# Minibinder design against an Oscillospiraceae XRE family regulator

An arginine, flanked by two others on the same helix, marks the site used here on an XRE family transcriptional regulator from Oscillospiraceae. Next to this positive cluster lies a stretch of valine, small polar residues and cysteines. The binder is a helical minibinder of 94 residues. All structures are computed, and the effect of each substitution is inferred from how a prediction model scores the interface, with nothing measured.

Target sequence (possibly one domain of the protein): MIFDDVAEVMNKNPVRKIRRITGLNVSRIQSLRCGCTFNLDYSVVAALEKLGYTVKLEKKCTENQNAK

Starting binder: SEKQIMLKYINIFDKLERKDMKKIVKLYKKTGDKKKMLKLMRKLLDKIVKKLSKKISKKYGKRLGKAYAKMWAEAYDDEVFEDDFDDYVKEFSN

Folding the sequences together gives this model.
Amino acid sequence: MIFDDVAEVMNKNPVRKIRRITGLNVSRIQSLRCGCTFNLDYSVVAALEKLGYTVKLEKKCTENQNAK
Amino acid sequence: SEKQIMLKYINIFDKLERKDMKKIVKLYKKTGDKKKMLKLMRKLLDKIVKKLSKKISKKYGKRLGKAYAKMWAEAYDDEVFEDDFDDYVKEFSN
């Protein structure tokens, strides 16, 4: 979900550009490009904002899926 | 899955790289010879990539091992490499 979206963003740009804009090291960029990172910390959020993206919390309607 | 395998070996690379870079930064602070340290860094990181790519190839097939090595080769041009070195110097000098 969000990790696939982050991977898409990271895969749209060369590593050099992402590094220059965000300051993330190469290993971190490569892990985000995999699309299966579960560590969504402040450094990732800050990097996304520098790239022009915002991370938002949306209330999920999971109660409907669980059948009341 | 191939994504989980790649992530696992990226994390292993990161641990090995950081271990080597702590040593390189200490040596850099003693010698002041950035060019020699960059050559040493490239040599050590290339060895890590070759070792891990070989392990992936043996366990999961040559295609995935080659993809792993290509991922690093495409990411590390000379500018990115030197930027990573400079960042490690800042991080490990405090």

In the starting model, the binder's helix 1 lies against target S27, Q30, S31 and C36. Helix 3 and the following loop cover target V15, V26, S27 and Q30, and acidic side chains on helix 4 pair with target R16 and R19. Each design is made from the current lead and compared with it, beginning with the starting binder. All substitutions are in the binder.

Design 1. Y76L/E79K/D83N changes a loop tyrosine that rests on target V26, a helix 4 glutamate that forms a salt bridge with target R16, and an aspartate that only grazes target R19. The design ranks worse and is set aside. The model cannot place it on the target with confidence, so there are no new contacts to read. A smaller side chain over V26 or a lysine facing arginines could each be costly, but their effects cannot be separated here.

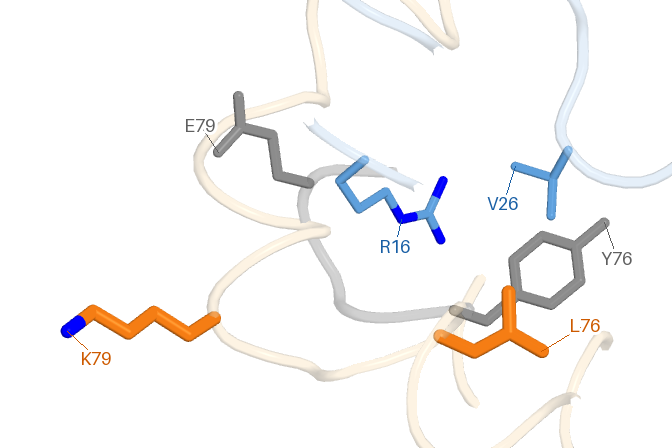
Y76L and E79K near target R16 and V26, with old side chains in gray, new ones in orange and target residues in blue. Only one of the repeated predictions is pictured each time, with dashes for its possible hydrogen bonds; the description keeps to bonds found in a majority of the models.

Design 2. D84Q replaces a helix 4 aspartate that forms a salt bridge with target R19. The result is a predicted gain, and this becomes the current lead. Q84 hydrogen bonds to R19 and also packs against target V26, while binder Y88 gains a hydrogen bond to target N25. The longer, neutral side chain probably suits a position between a charged group and a nonpolar one, and binder D87 still supplies a counter-charge for R19.

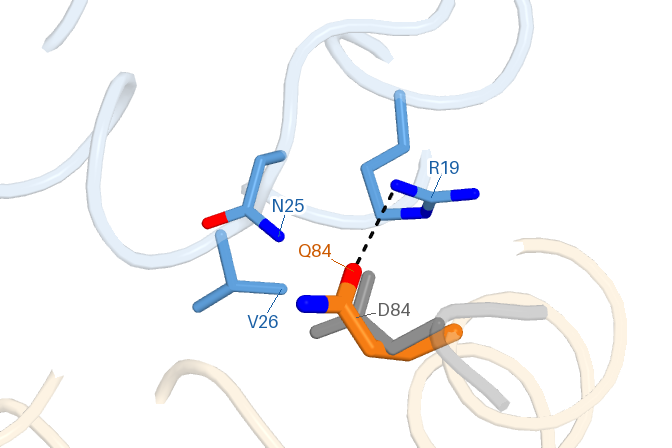
D84Q with target R19, N25 and V26.

Design 3. K3E/L7M/D83N alters two helix 1 residues, K3 against target C36 and L7 against target S31 and C36, along with the aspartate at the fringe of target R19. The ranking is essentially unchanged, and the lead stays. M7 keeps the C36 contact but not the one with S31, E3 only brushes target C34 and C36, and N83 is as marginal as the aspartate was. Since D83N is tolerated here, it is an unlikely sole cause of the loss in design 1.

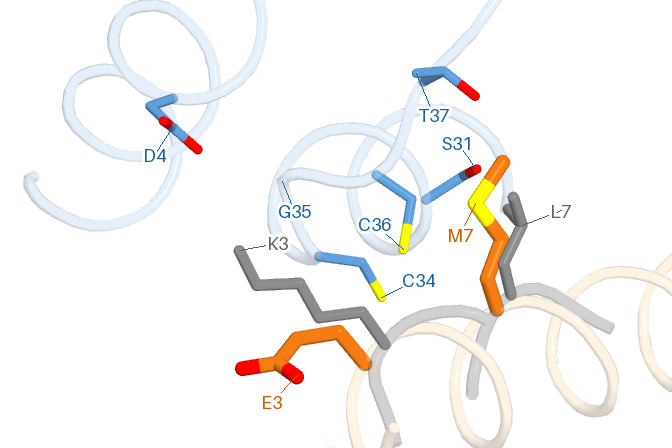
L7M and K3E with target D4, S31 and C34 through T37.

Design 4. M6L substitutes a helix 1 methionine that hardly reaches target C34. By the score it is level with the lead, and it is not kept. L6 is similarly remote from C34. Elsewhere, binder Q84 picks up packing on target N25 and binder K3 loses it on C36. Exchanging one nonpolar residue for another at this edge seems to matter little.

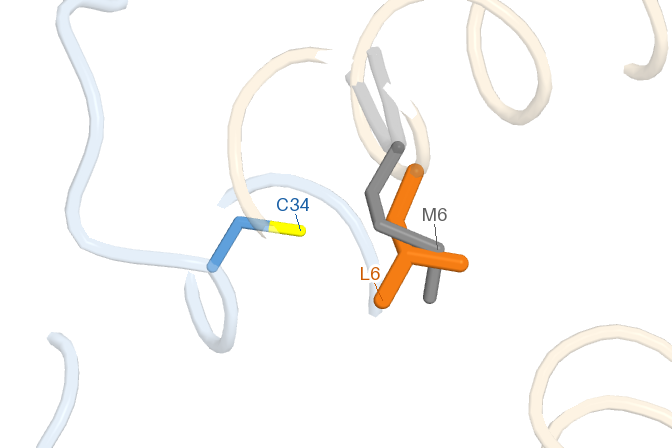
M6L beside target C34.

Design 5. Q84T shortens the side chain that hydrogen bonds to target R19 and lies against V26. No clear difference is predicted, so glutamine stays. T84 makes only glancing contact with either residue, and the bond from binder Y88 to target N25 disappears. However, binder D83 now forms a salt bridge and a backbone hydrogen bond with R19, and binder D14 bonds to target S27. These may compensate for what the shorter side chain gives up.

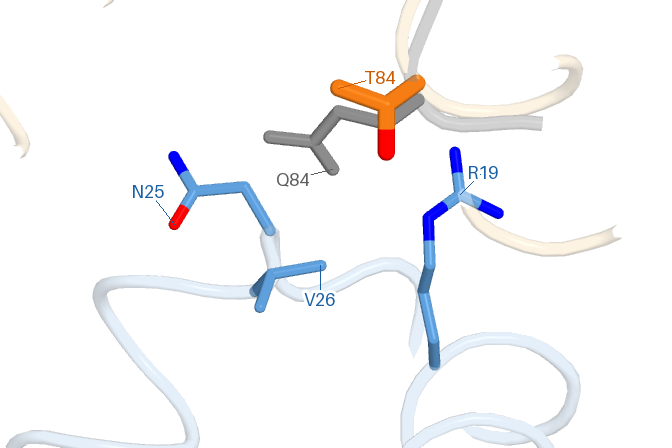
Q84T with target R19, N25 and V26.

Design 6. Q84R puts a long, positive side chain in place of the same glutamine between target R19 and V26. A large predicted loss follows, and the lead is retained. R84 packs on target N25 and V26 but has no bond to R19. Binder W72 loses V26 and Y88 loses N25, despite new contacts from binder D14 to S27 and V80 to V26. Repulsion from R19 and the extra bulk are plausible causes.

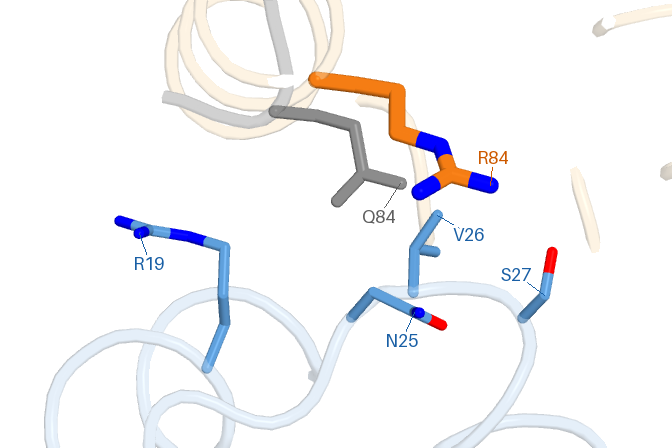
Q84R with target R19, N25, V26 and S27.

Design 7. E79A removes a helix 4 glutamate that, in the current lead, packs against target R16 and forms a salt bridge with R20. The design ranks about level and is not adopted. A79 scarcely reaches R16, and binder K3 slips off target C36. The salt bridge appears dispensable, perhaps because an exposed ion pair offers little over the same charges surrounded by water.

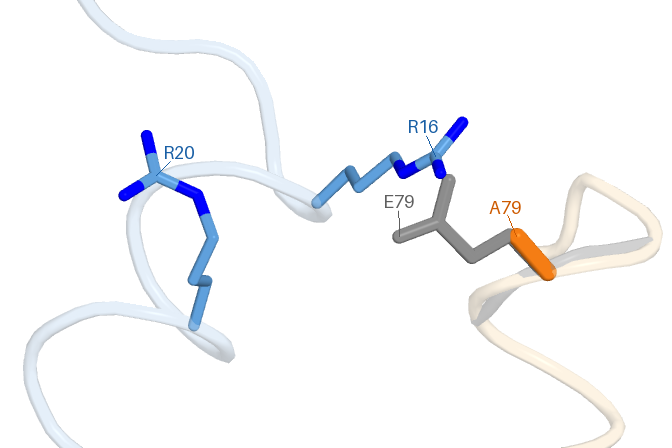
E79A with target R16 and R20.

Design 8. V80A/D87T changes two helix 4 residues, a valine packed on target V15 and R16 and an aspartate paired with target R19. It is inferior by the score and is dropped. A80 loses that packing and only skims R19, while T87 holds R19 by a hydrogen bond without the charge. Binder M71 and Y88 also lose their hydrogen bonds to target Q30 and N25, although a few contacts form elsewhere. Reduced nonpolar cover, the missing salt bridge, or both could be responsible.

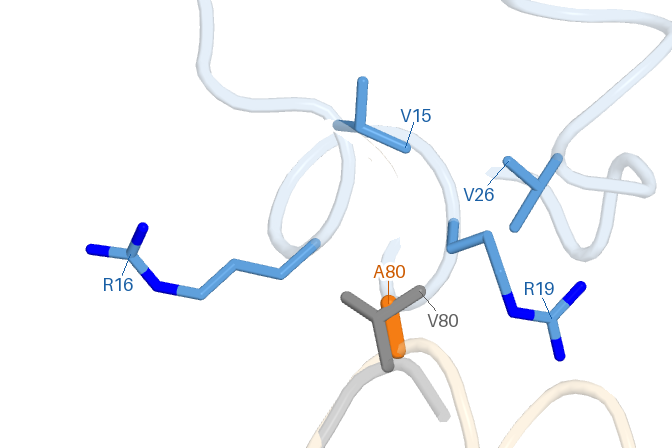
V80A with target V15, R16, R19 and V26.

Design 9. Y76L/Q84L places leucine at two positions that touch target V26, the loop tyrosine and the glutamine that also bonds to R19. This ranks far worse, leaving the lead in place. No reliable binding arrangement is predicted. Leucine cannot hydrogen bond to R19 through its side chain, and it covers less surface than tyrosine. Y76L is shared with design 1, which casts suspicion on it without isolating it.

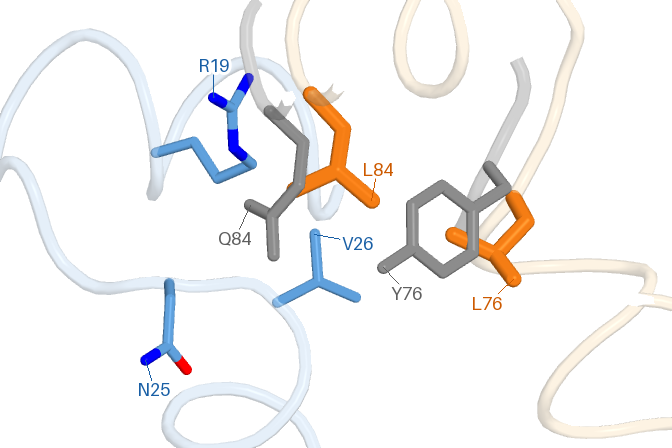
Q84L and Y76L with target R19, N25 and V26.

Design 10. I10K introduces a charge at a helix 1 isoleucine nestled against target S27, Q30 and S31. The model predicts a loss, and isoleucine is kept. K10 hydrogen bonds to S27 and S31 and still packs on Q30 and S31. Around it, binder D14 trades packing on S27 for a hydrogen bond, M71 stops packing on Q30, and W72 comes off V26. The added bonds apparently do not repay the looser packing and the cost of partly burying a charge.

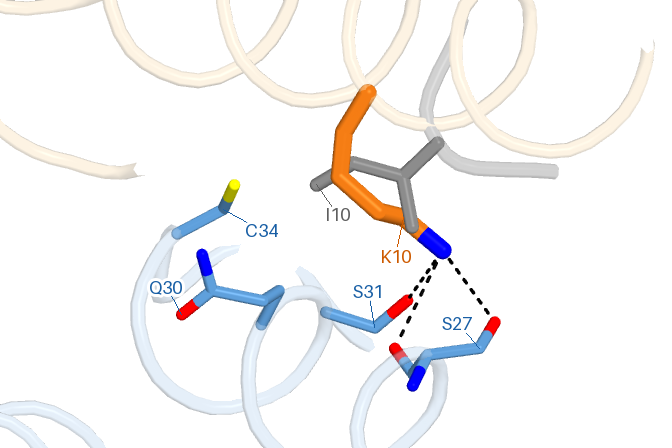
I10K with target S27, Q30, S31 and C34.

Design 11. Q84H exchanges the glutamine contacting target R19 and V26 for a polar ring. By the score the design is far inferior, and it is discarded. Its position on the target is too uncertain for contacts to explain the result. One possibility is that a rigid ring cannot fit where flexible glutamine and small threonine both can, so polarity alone is not enough.

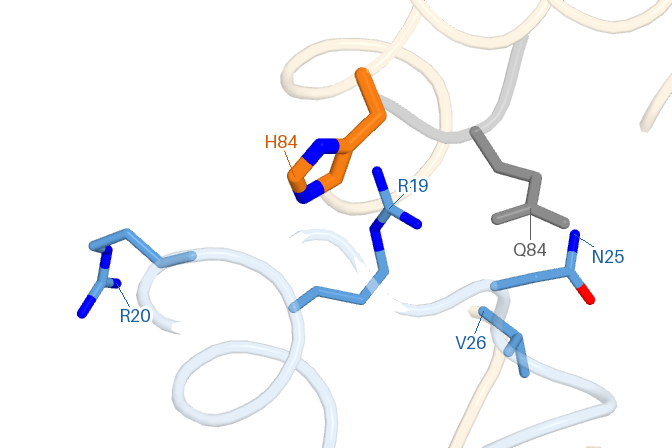
Q84H laid onto the pose of the current lead, with target R19, R20, N25 and V26.

Design 12. Q4R/D83L changes two peripheral residues, a helix 1 glutamine just within reach of target C36 and the helix 4 aspartate that grazes R19. The pair ranks better, and both substitutions pass into the current lead. R4 remains marginal, whereas L83 packs on R19 and makes a backbone hydrogen bond with it. Binder Q84 adds packing on target N25, while K3 and E79 lose theirs on C36 and R16. Leucine may help by covering the nonpolar stem of the arginine, though it is not tested without Q4R.

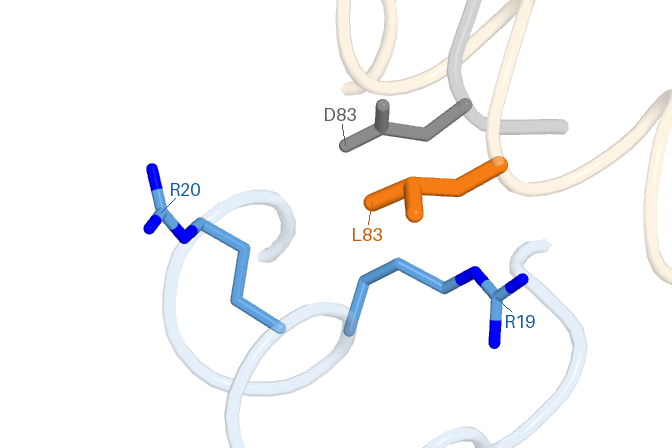
D83L with target R19 and R20.

Design 13. D14I/E74R replaces a helix 1 aspartate lying against target S27 and a helix 3 glutamate with a backbone hydrogen bond to target R16. The predicted loss is large, and neither substitution is retained. The model finds no convincing placement for the binder. Isoleucine removes a polar partner for S27 and arginine brings a like charge close to R16, so either could be at fault.

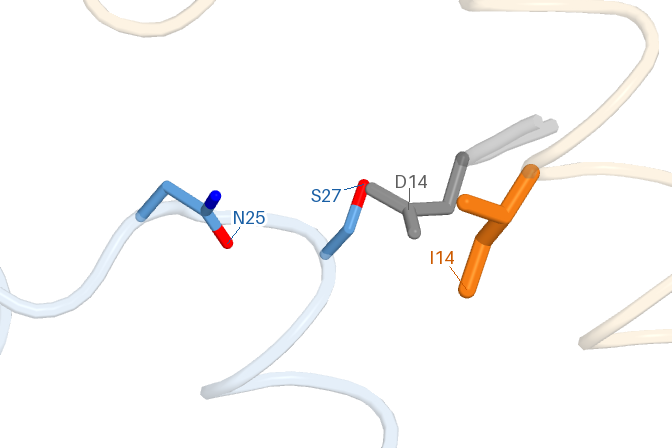
D14I with target N25 and S27.

Design 14. L7N/I12L/E17Q makes three changes in helix 1. L7 packs on target S31 and C36, I12 has no consistent target contact, and E17 by now only brushes target N25 and S27. The design is superior by the score and becomes the current lead, carrying all three. N7 hydrogen bonds to S31 and packs on both C34 and C36, while L12 stays off the target and Q17 barely reaches S27. The small amide seems a good match for a serine beside two cysteines, but the gain belongs to the set as a whole.

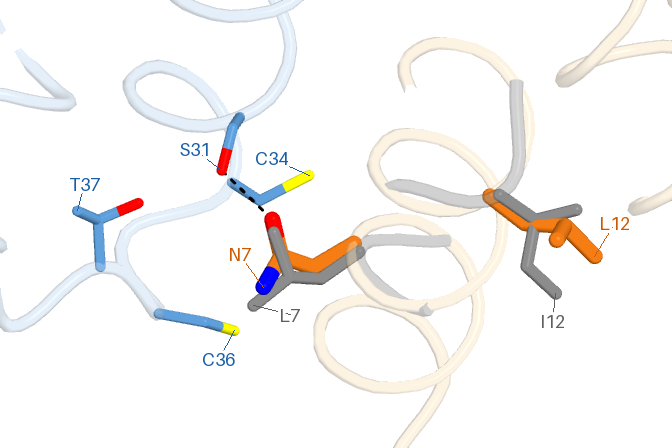
L7N and I12L with target S31, C34, C36 and T37.

Design 15. R4L/Q84V replaces the arginine at the edge of target C36 and the glutamine that now bonds to target R19 and the V26 backbone while packing on N25 and V26. It ranks far worse, and the lead holds. L4 does pack on C36, but V84 retains only a faint contact with V26. Binder N7, W72 and V80 lose packing on C34, V26 and R19 respectively, while K3, D14 and E79 gain contacts. Losing the glutamine's bonds is the likelier cause, although R4L may contribute. Threonine, similar in shape, is tolerated in design 5, but it has a hydroxyl and there has D83 to engage R19.

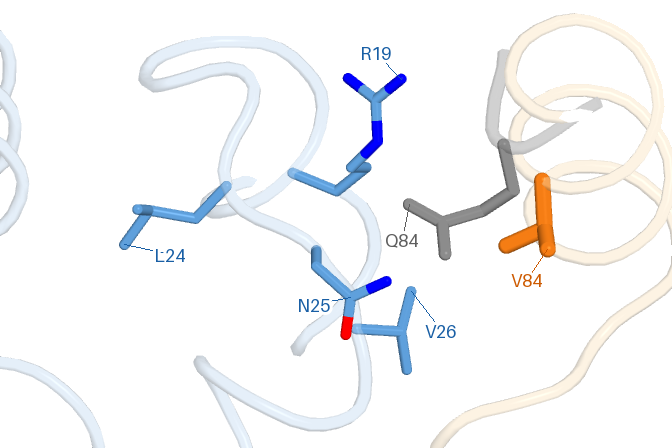
Q84V with target R19, L24, N25 and V26.

Design 16. A75I/Y76I/E79D changes the helix 3 alanine against target V15, the loop tyrosine on V26 and the glutamate paired with R20. The outcome is a large predicted loss, so none is carried forward. I75 still touches V15, but I76 and D79 have no lasting target contact. Binder W72 leaves V26, N7 leaves C34, and L83 loses its backbone bond to R19. New salt bridges from binder K3 to target D4 and binder D78 to target R16 do not make up the difference. Because E79A is tolerated, positions 75 and 76 are the stronger suspects.

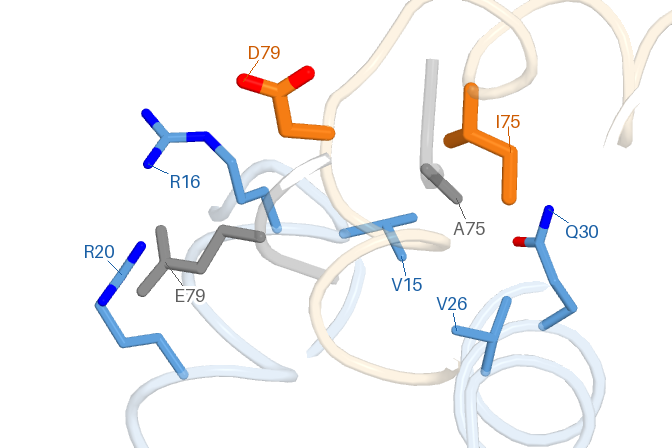
A75I and E79D with target V15, R16, R20, V26 and Q30.

Design 17. A75L enlarges only the alanine that sits against target V15. The design is far inferior by the score, and alanine stays. L75 packs on target V26 instead, binder Y76 loses its contact there, and binder E74 moves onto V15. There seems to be room for only a small side chain, with a larger one displacing its neighbors. This reading also fits design 16.

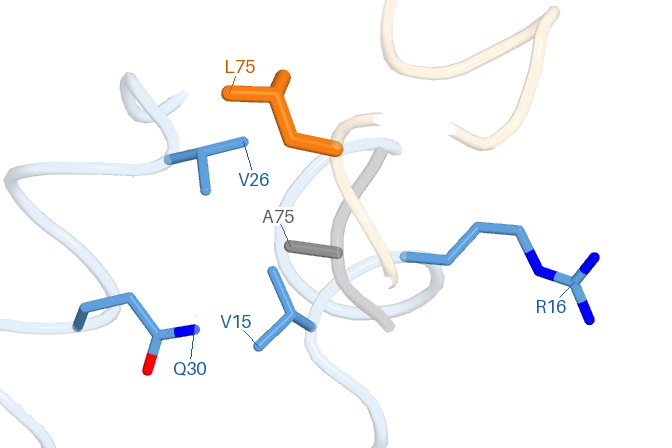
A75L with target V15, R16, V26 and Q30.

The best design overall is design 14, which carries Q4R/L7N/I12L/E17Q/D83L/D84Q. It ranks far better than the starting binder and has a confidently predicted interface, though whether it really binds is unknown.

Final binder: SEKRIMNKYINLFDKLQRKDMKKIVKLYKKTGDKKKMLKLMRKLLDKIVKKLSKKISKKYGKRLGKAYAKMWAEAYDDEVFELQFDDYVKEFSN

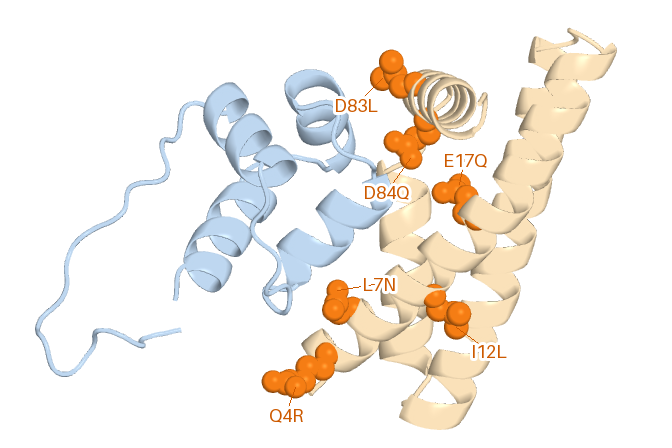
The final complex, with the target in pale blue, the binder in pale orange and side chains that differ from the start as orange spheres.

The predictions favor a binder that surrounds target R19 with a mixture of chemistries: an acid at binder position 87, nonpolar side chains at 80 and 83, and glutamine at 84 reaching across to target N25 and V26. Position 84 has the most direct evidence. Glutamine ranks above aspartate and threonine matches glutamine, whereas arginine and histidine fare much worse, as do designs containing leucine or valine there. Support for positions 80, 83 and 87 comes from combined substitutions.

Over target V15 and V26, the predictions favor a small residue at binder position 75, with aromatic W72 and Y76 left in place. Along target S27, Q30 and S31, they prefer isoleucine to lysine at binder position 10, and the best design sets asparagine at position 7 against target S31, C34 and C36. Binder positions 6 and 79 tolerate the single substitutions tried. The changes to avoid, by these predictions, are extra bulk at 75, a buried charge at 10, loss of the aromatic ring at 76, and a positive charge at 84 or, less certainly, at 74 or 79 beside the target's arginines.